# Shaping a nanobody against a mosquito lipid-recognition protein

The target is an MD-2-related lipid-recognition domain-containing protein from mosquitoes (Culicidae), possibly shown here as just one domain. The site is a largely nonpolar surface of strands and neighbouring loops, and the binder is a 125-residue nanobody. All structures and binding outcomes here are computer predictions, not measurements.

Target sequence: MYKFLLIAALVPAILAQTPVRQCPNGAGLPESVDINGCTTSPCPIQNGAPIQAVARGITSPVATNGMTSYIVIRLAGLQIPFPMPDGLEDACAVGTAPGTCPVSAGQTFDYTLDHEGQALALTGVTVQVEVGLRADDNSVIGCLLFDAQIVG

Starting nanobody: QVQLQESGGGLVQPGGSLRLSCAASGLTSSILVMGWFRQAPGKEREFVAMINWRGGSADYADSVKGRFTISRDNGKNTVYLQMDSLKPEDTAVYYCAALVLRGESLLAENIETSWGQGTQVTVSS

The predicted pose of the binder on its target:
């Protein structure tokens, strides 16, 4: 009979912070980010597989009735919007707690993006990935940037 | 549709050099990025190098940095891969790829990837 220790299972949940940095637009960084449980840079992302990004502690600098999520892939100086299925870009409807919108200035909230994935022809490439939220006035109210390596 | 034709593959000894070419034809004014991928038998296709068509900035896989150089000639719609200091591990079919804009706006839904047929590179004593 062997004894089982579960010590490691409790610690990784807090340390599952994905390395992120502020976007070039200067928008506020979420207090914490977890992308597929990744703790490395670049973060390995399986090509075409589902991706979950959880951003906690986003503080809006403006009041807004709506929020639009977006993803940009940055590759060889090229900026490519990553597709958002219809309805997924509405962050008031999907990814936030009911009643988050309308957002007040100074309000803090969490956002989860569950993306089904899309295969890219550029496996093995390290790209920069920007994920952000836009208010109705097109200002960016929260944004994160991370390095990903497309595998598989 | 953009059509891609690779050339320049062959058999070479370790330490040797080859230059691959990929000529694009068809509706080429919409090319955003061109690049090279390779696939060895029993392995996944992997990235080698790519170049921004308009701006000319290039990215490389770590395994080829310092040995391979990607370049383009916009006037001939051709991308090149100069491969120096070749190793047996570089043996693969090399595929040319182009990311092509099929619309008015730069959005991922408007980008299609075209692939060439591949050219064999064999590095062997």
């Amino acid at each position: 009979m062997y004894k089982f220790l579960l010590i490691a299972a409790l610690v990784p949940a807090i340390l599952a912070q994905t390395p992120v940095r502020q976007c070039p637009n200067g928008a506020g960084l979420p207090e914490s980010v977890d992308i597929n449980g990744c703790t490395t840079s670049p973060c390995p992302i399986q090509n075409g597989a589902p991706i979950q990004a959880v951003a906690r502690g986003i503080t809006s600098p403006v009041a807004t009735n709506g929020m639009t999520s977006y993803i940009v892939i940055r590759l060889a100086g090229l900026q490519i919007p990553f597709p958002m299925p219809d309805g997924l870009e509405d962050a008031c409807a999907v990814g936030t707690a009911p009643g988050t919108c309308p957002v007040s200035a100074g309000q803090t909230f969490d956002y989860t993006l569950d993306h089904e994935g899309q295969a890219l022809a550029l496996t093995g490439v390290t790209v920069q990935v920007e994920v952000g939220l836009r208010a109705d006035d097109n200002s960016v109210i929260g944004c994160l940037l991370f390095d990903a390596q497309i595998v598989g | 549709q953009v059509q891609l034709q690779e050339s320049g593959g062959g058999l070479v000894q370790p330490g040797g050099s080859l230059r691959l070419s990929c000529a694009a034809s068809g509706l080429t004014s919409s090319i955003l990025v061109m690049g090279w991928f390779r696939q060895a038998p029993g392995k996944e296709r992997e990235f080698v190098a790519m170049i921004n068509w308009r701006g000319g900035s290039a990215d490389y896989a770590d395994s080829v940095k310092g040995r391979f150089t990607i370049s383009r000639d916009n006037g001939k719609n051709t991308v090149y891969l100069q491969m120096d200091s070749l190793k047996p591990e570089d043996t693969a079919v090399y595929y040319c790829a182009a990311l092509v804009l099929r619309g008015e706006s730069l959005l991922a839904e408007n980008i299609e990837t075209s692939w060439g047929q591949g050219t064999q590179v064999t590095v062997s004593s």

Residues are numbered sequentially along each chain, not by an antibody scheme. Every change is in the binder, and target residues are marked as such. Each variant is made from, and compared with, the best design so far, called the reference.

## The three binding loops and target A76, L78 and L122

Which is predicted to bind more strongly, L32I/L99I or the reference?

Result: The reference. L32 in CDR1 rests against target L78, and L99 in CDR3 against target L122. Isoleucine is just as nonpolar but branches closer to the backbone, which may spoil either fit. The variant has no reliable pose to show which.

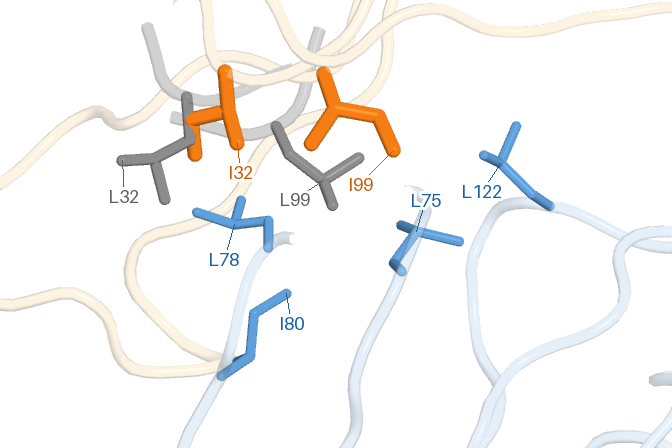
L32I/L99I near target L75, L78, I80 and L122, with old side chains gray, new ones orange and target residues blue. Here and below, any dashes link polar atoms that lie close in one sampled model; some don't hold up in repeat predictions, and the text doesn't count them.

Would D59S/L106R be expected to make binding worse or better?

Result: Worse. D59 in CDR2 hydrogen-bonds to the backbone of target A76, while L106 in CDR3 grazes target L78, Q79 and P81. Serine may not keep that bond, and arginine brings charge to a mostly nonpolar strand. The variant's placement is uncertain, and either change could be responsible.

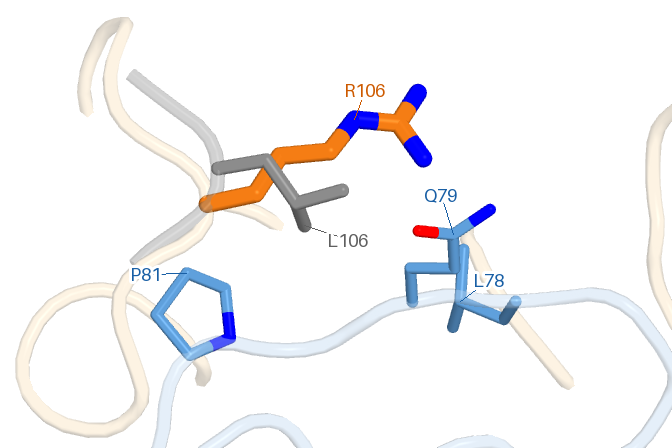
L106R laid onto the reference pose, near target L78, Q79 and P81.

How does L99V change predicted affinity?

Result: It probably lowers it. Valine shortens this CDR3 side chain and branches earlier, and no dependable pose emerges. With only one change involved, the inference is that leucine's reach or shape matters for meeting target L122.

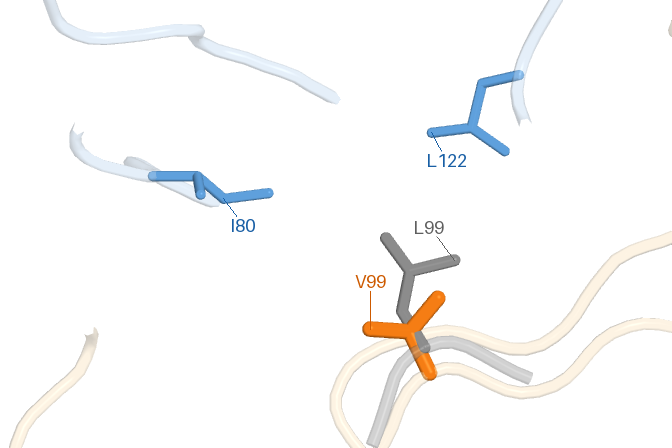
L99V laid onto the reference pose, near target I80 and L122.

How would you describe the predicted impact of N52W/L106H on binding?

Result: Negative, most likely. N52 in CDR2 lies against target A76 and hydrogen-bonds to its backbone. Tryptophan may crowd that spot, while histidine makes CDR3 position 106 more polar. Without a trustworthy pose, the effects cannot be separated.

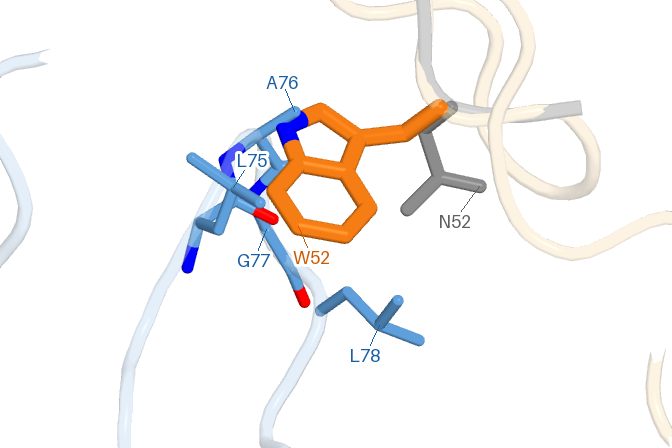
N52W laid onto the reference pose, near target L75, A76, G77 and L78.

## CDR3 and the surrounding contacts

Between T113V and the reference, which has the stronger modelled binding?

Result: The variant appears stronger. T113, late in CDR3, only brushes target A121. V113 forms a backbone-to-backbone hydrogen bond with that residue and nestles against target L122 and V125, while framework W115 gains contact with target G124. Swapping a hydroxyl for a methyl plausibly lets this segment settle onto the nonpolar surface. T113V is carried forward.

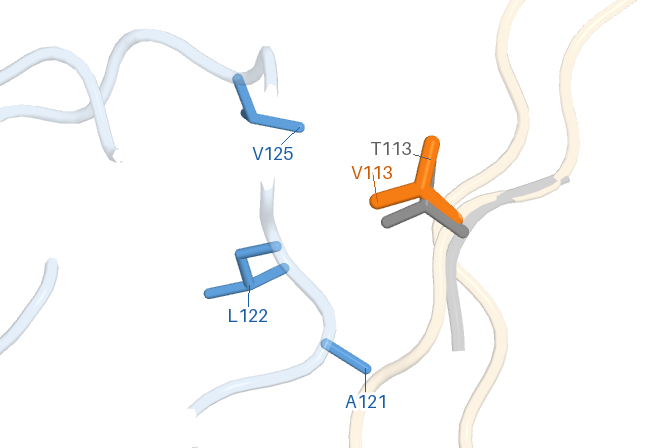
T113V near target A121, L122 and V125, with the old binder laid onto the new pose.

Hypothetically, would D59G/E112I weaken or strengthen modelled binding?

Result: Weaken it greatly. Glycine removes the CDR2 side chain that bonds to target A76 and may loosen the backbone. Isoleucine replaces a CDR3 glutamate that skims target A121. The lost bond is a plausible cause, but the changes come together and the variant cannot be placed with confidence.

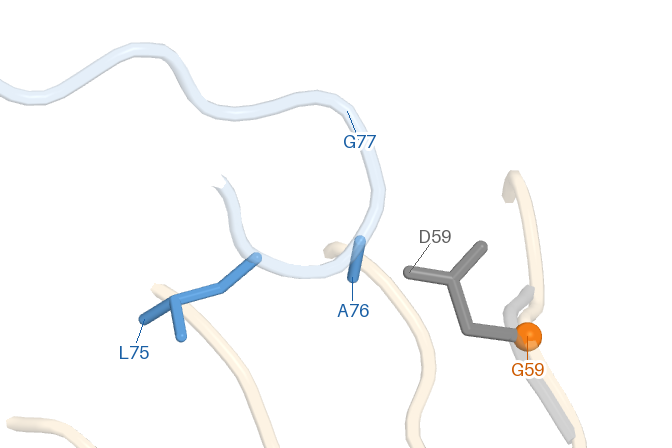
D59G laid onto the reference pose, near target L75, A76 and G77.

What does L106P do to computed affinity?

Result: It probably lowers it. In this reference, L106 sits against target I80, whereas proline only grazes target I80 and P81. The pose shifts, separating binder V33 from target A76 and binder W115 from target G124. Proline's short reach and constrained backbone may disturb how CDR3 seats.

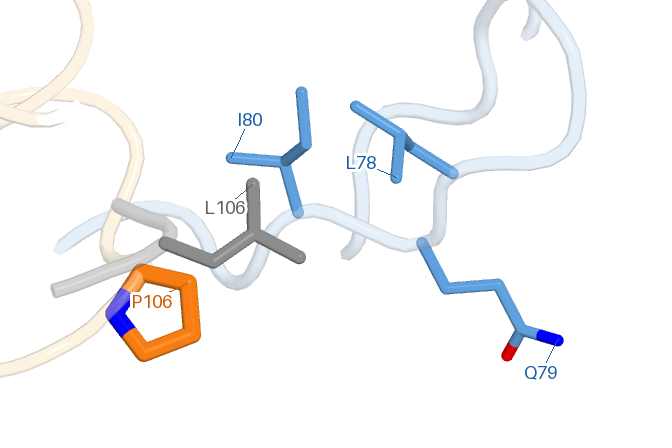
L106P near target L78, Q79 and I80.

What is the predicted impact of L107Y?

Result: Negligible, most likely. L107 in CDR3 lightly touches target I80 and P81, and tyrosine makes fuller contact with target P81. Aromatic rings often pair well with proline, but this contact alone brings no clear predicted gain, so the reference stays.

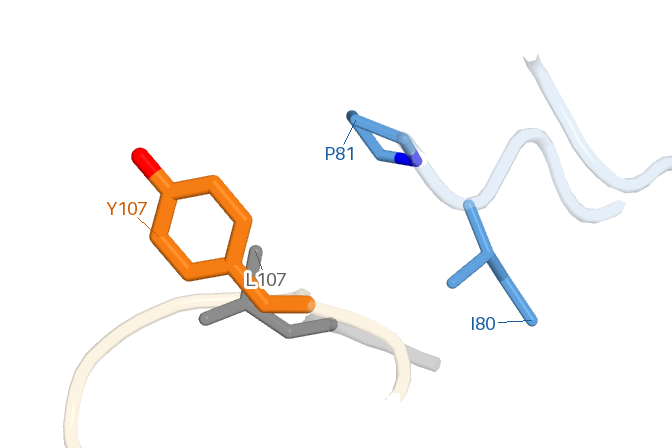
L107Y near target I80 and P81.

Rank L32K/E104R against the reference: which is expected to bind more strongly?

Result: The reference. Lysine still leans on target L78, as leucine does, and CDR3 position 104 has no lasting target contact with either side chain. Binder W115 loses its contact with target G124. Added positive charge could be unfavorable, but the local contacts do not explain the loss.

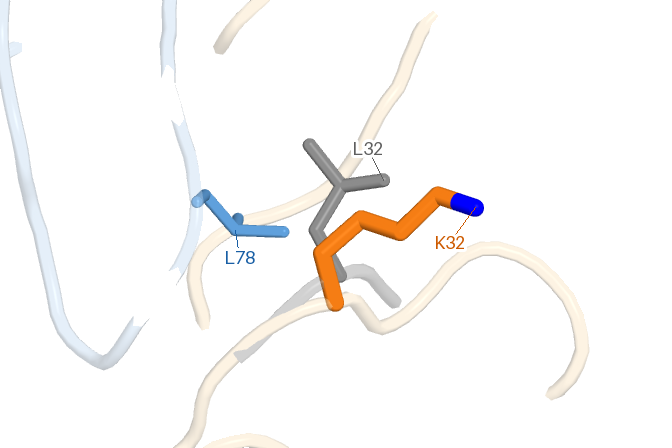
L32K beside target L78.

Would L106Y/A108D make predicted binding worse or better?

Result: Much worse, with no reliable pose. These CDR3 residues meet nonpolar partners: L106 touches target I80, and A108 touches target L120. Burying aspartate there would probably be costly, though the bulkier tyrosine may also interfere.

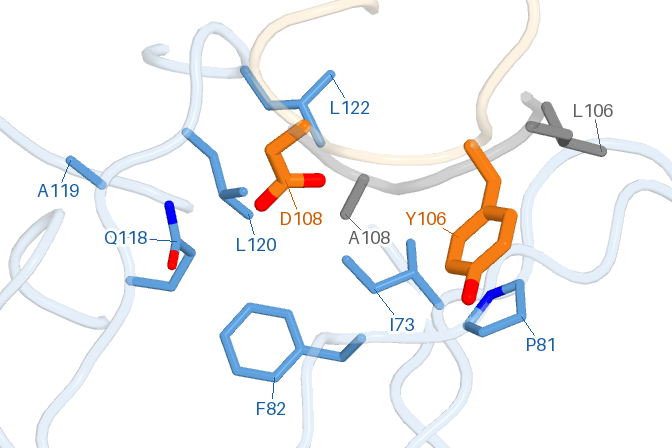
L106Y/A108D laid onto the reference pose, near target I73, P81, F82, L120 and L122.

How does D59T/E109Y affect modelled affinity?

Result: It probably lowers it sharply, and the pose becomes uncertain. Threonine may be unable to reproduce the bond from D59 to target A76. Tyrosine adds bulk in CDR3, where E109 skirts target P83 and L120. Every replacement of D59 so far accompanies a predicted loss, though always with a second change.

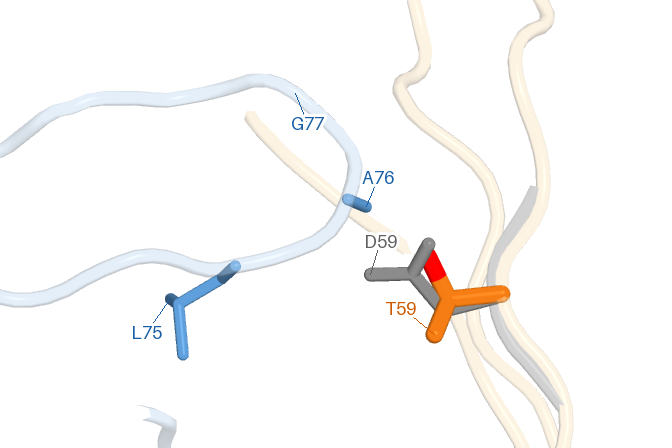
D59T laid onto the reference pose, near target L75, A76 and G77.

How would you describe the computed effect of L107Y/E112T on binding?

Result: Positive, most likely. Y107 again rests on target P81, while T112, like the glutamate before it, only brushes target A121. Since L107Y alone makes little difference, the gain seems to need E112T, by itself or in combination. Removing a charge might help, but the contacts do not show why. Both changes are carried forward.

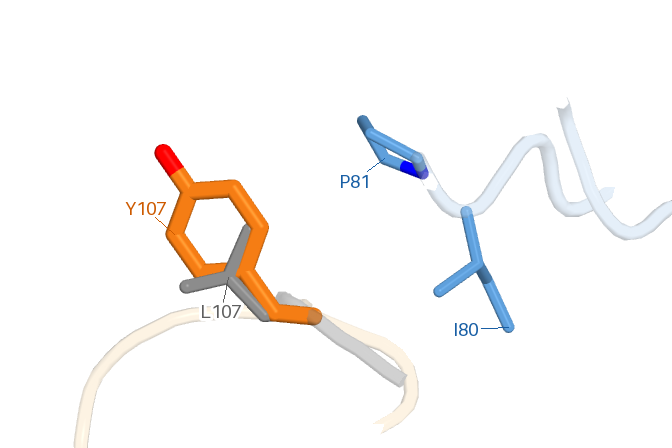
L107Y beside target I80 and P81.

## CDR2 and CDR3 along target residues 73–83 and 120–125

Which is predicted to hold the target more strongly, N52D or the reference?

Result: The reference. Aspartate loses asparagine's hydrogen bond to target A76 and keeps only glancing contact with target A76 and L78. It is similar in size, but cannot normally donate a hydrogen bond, and its charge probably suits this nonpolar neighbourhood poorly.

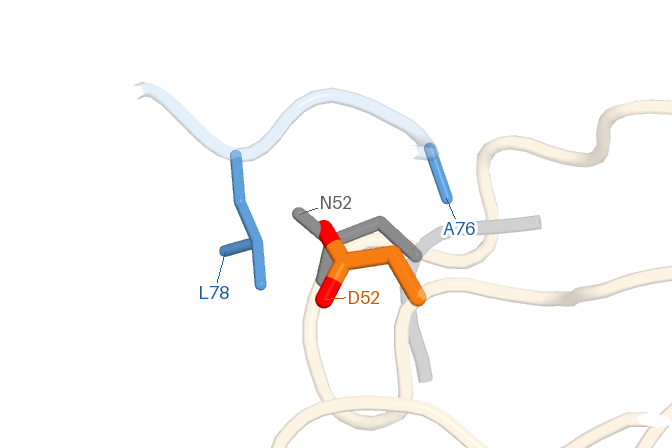
N52D near target A76 and L78.

Would I111V/T112E be expected to hurt binding or help it?

Result: Neither, so the reference stays. I111 in CDR3 spans target I80 and L122, while the shorter valine keeps only target I80. The restored glutamate makes closer contact with target A121 than threonine does. These effects may offset each other, or both may be small. Glutamate at 112 is therefore not always a clear liability.

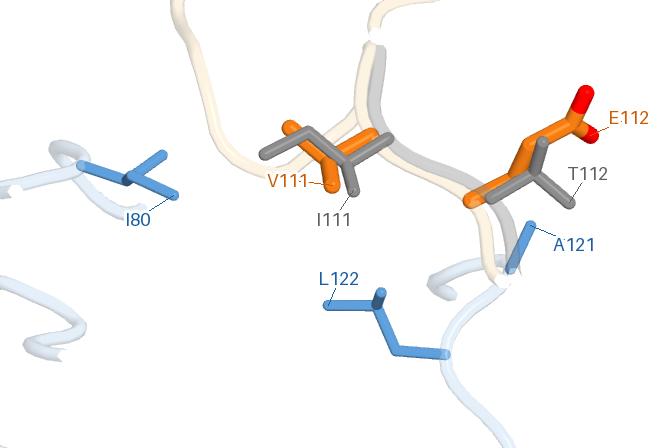
I111V/T112E near target I80, A121 and L122.

How does L99G/T112S change predicted affinity?

Result: It probably lowers it greatly, leaving no dependable pose. L99 now contacts target L75, L122 and V125, and glycine removes that side chain entirely. Serine merely trims a residue at the fringe of target A121. The earlier L99V result makes position 99 the likelier cause, although this pair does not isolate it.

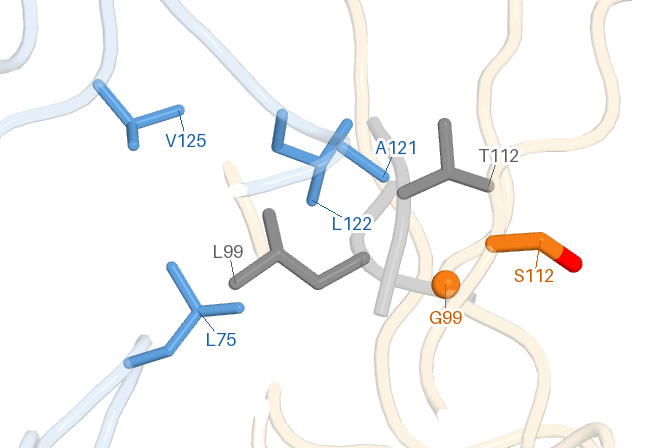
L99G/T112S laid onto the reference pose, near target L75, A121, L122 and V125.

What impact is S57T/R102Y predicted to have?

Result: Negligible, most likely, and neither change is kept. In CDR2, serine's hydrogen bond to the backbone of target A76 gives way to threonine resting against that residue, perhaps an even trade. CDR3 position 102 makes no persistent target contact as arginine or tyrosine.

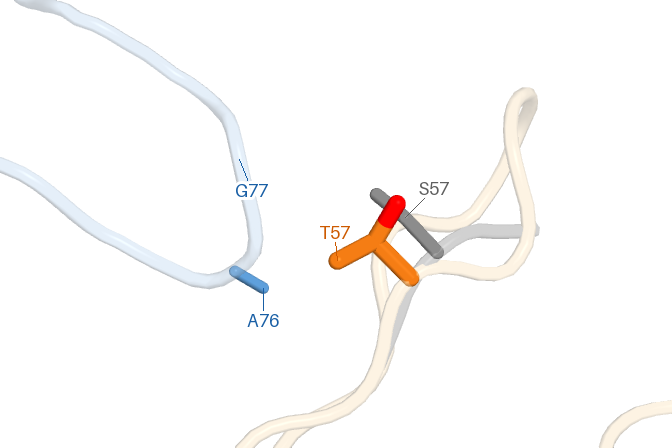
S57T near target A76 and G77.

Rank N52L against the reference: which has the stronger computed binding?

Result: Neither; they look equivalent, and N52 stays. Leucine gives up the bond to target A76 and lies against target G77 and L78 instead. Elsewhere, binder V33 loses contact with target A76, and binder L106 with target I80. Unlike aspartate, a nonpolar residue of moderate size can apparently make up for the missing bond.

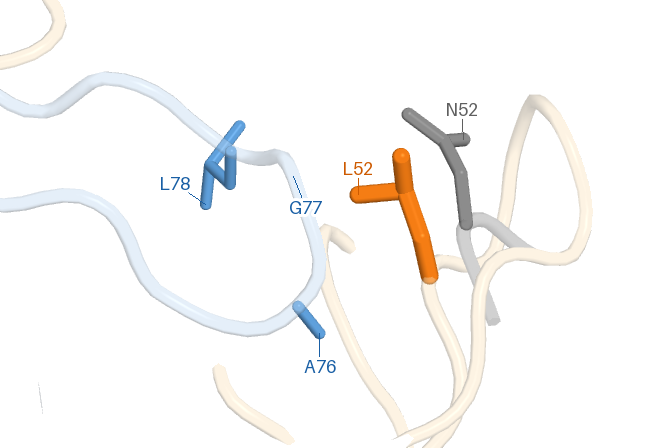
N52L near target A76, G77 and L78.

Hypothetically, would A108I make modelled binding worse or better?

Result: Better. Alanine at this CDR3 position reaches only target L120, whereas isoleucine meets target I73, I80, F82, L120 and L122. It appears to fill a hydrophobic pocket that alanine leaves largely empty. This also fits the large predicted loss for the variant carrying aspartate here. A108I is carried forward.

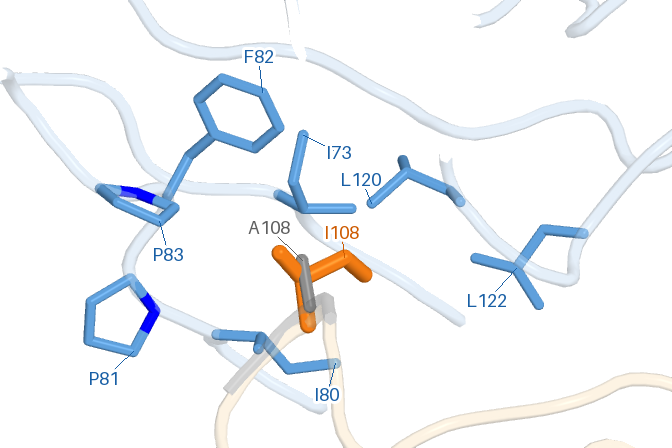
A108I among target I73, I80, F82, L120 and L122.

## The whole interface

The best design carries L107Y/A108I/E112T/T113V. It is predicted to bind far better than the starting nanobody, with a confidently modelled interface.

Final sequence: QVQLQESGGGLVQPGGSLRLSCAASGLTSSILVMGWFRQAPGKEREFVAMINWRGGSADYADSVKGRFTISRDNGKNTVYLQMDSLKPEDTAVYYCAALVLRGESLYIENITVSWGQGTQVTVSS

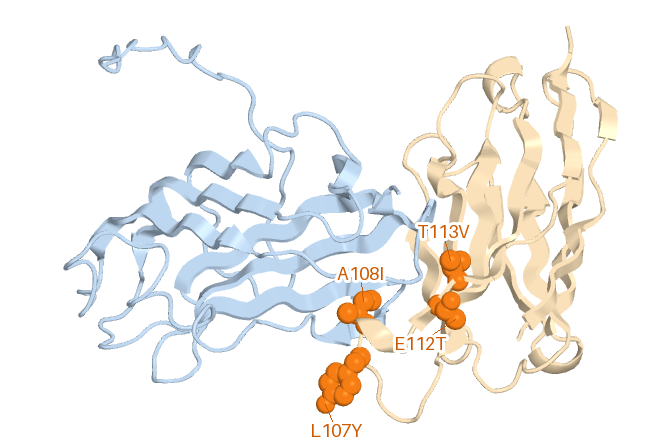
The final complex, with the target pale blue, the binder pale orange and side chains that differ from the start as orange spheres.

What does this target want from a binder?

Above all, the predictions favor well-fitted nonpolar side chains in CDR3. Isoleucine at 108 suits the pocket around target I73, I80, F82, L120 and L122. Valine at 113 suits target L122 and V125, alongside a backbone bond to target A121. Leucine is preferred at 99, against target L75 and V125, and at 106, against target I80, which binder I111 also touches. Tyrosine at 107 and threonine at 112 are favored as a pair.

Around this core, binder L32 covers target L78, and N52, S57 and D59 hydrogen-bond to the backbone of target A76. D59 looks worth keeping, though it is never changed alone, while 52 accepts leucine and 57 appears to tolerate threonine. In the framework, F37, F47 and W115 meet target V125, T126 and G124 respectively, and R45 forms a backbone hydrogen bond with target Q149.

The predictions argue against shortening L99, putting proline at 106 or placing aspartate at 52. Paired changes also suggest caution with charge at 32, 106 and 108, and with large rings at 52, 106 and 109.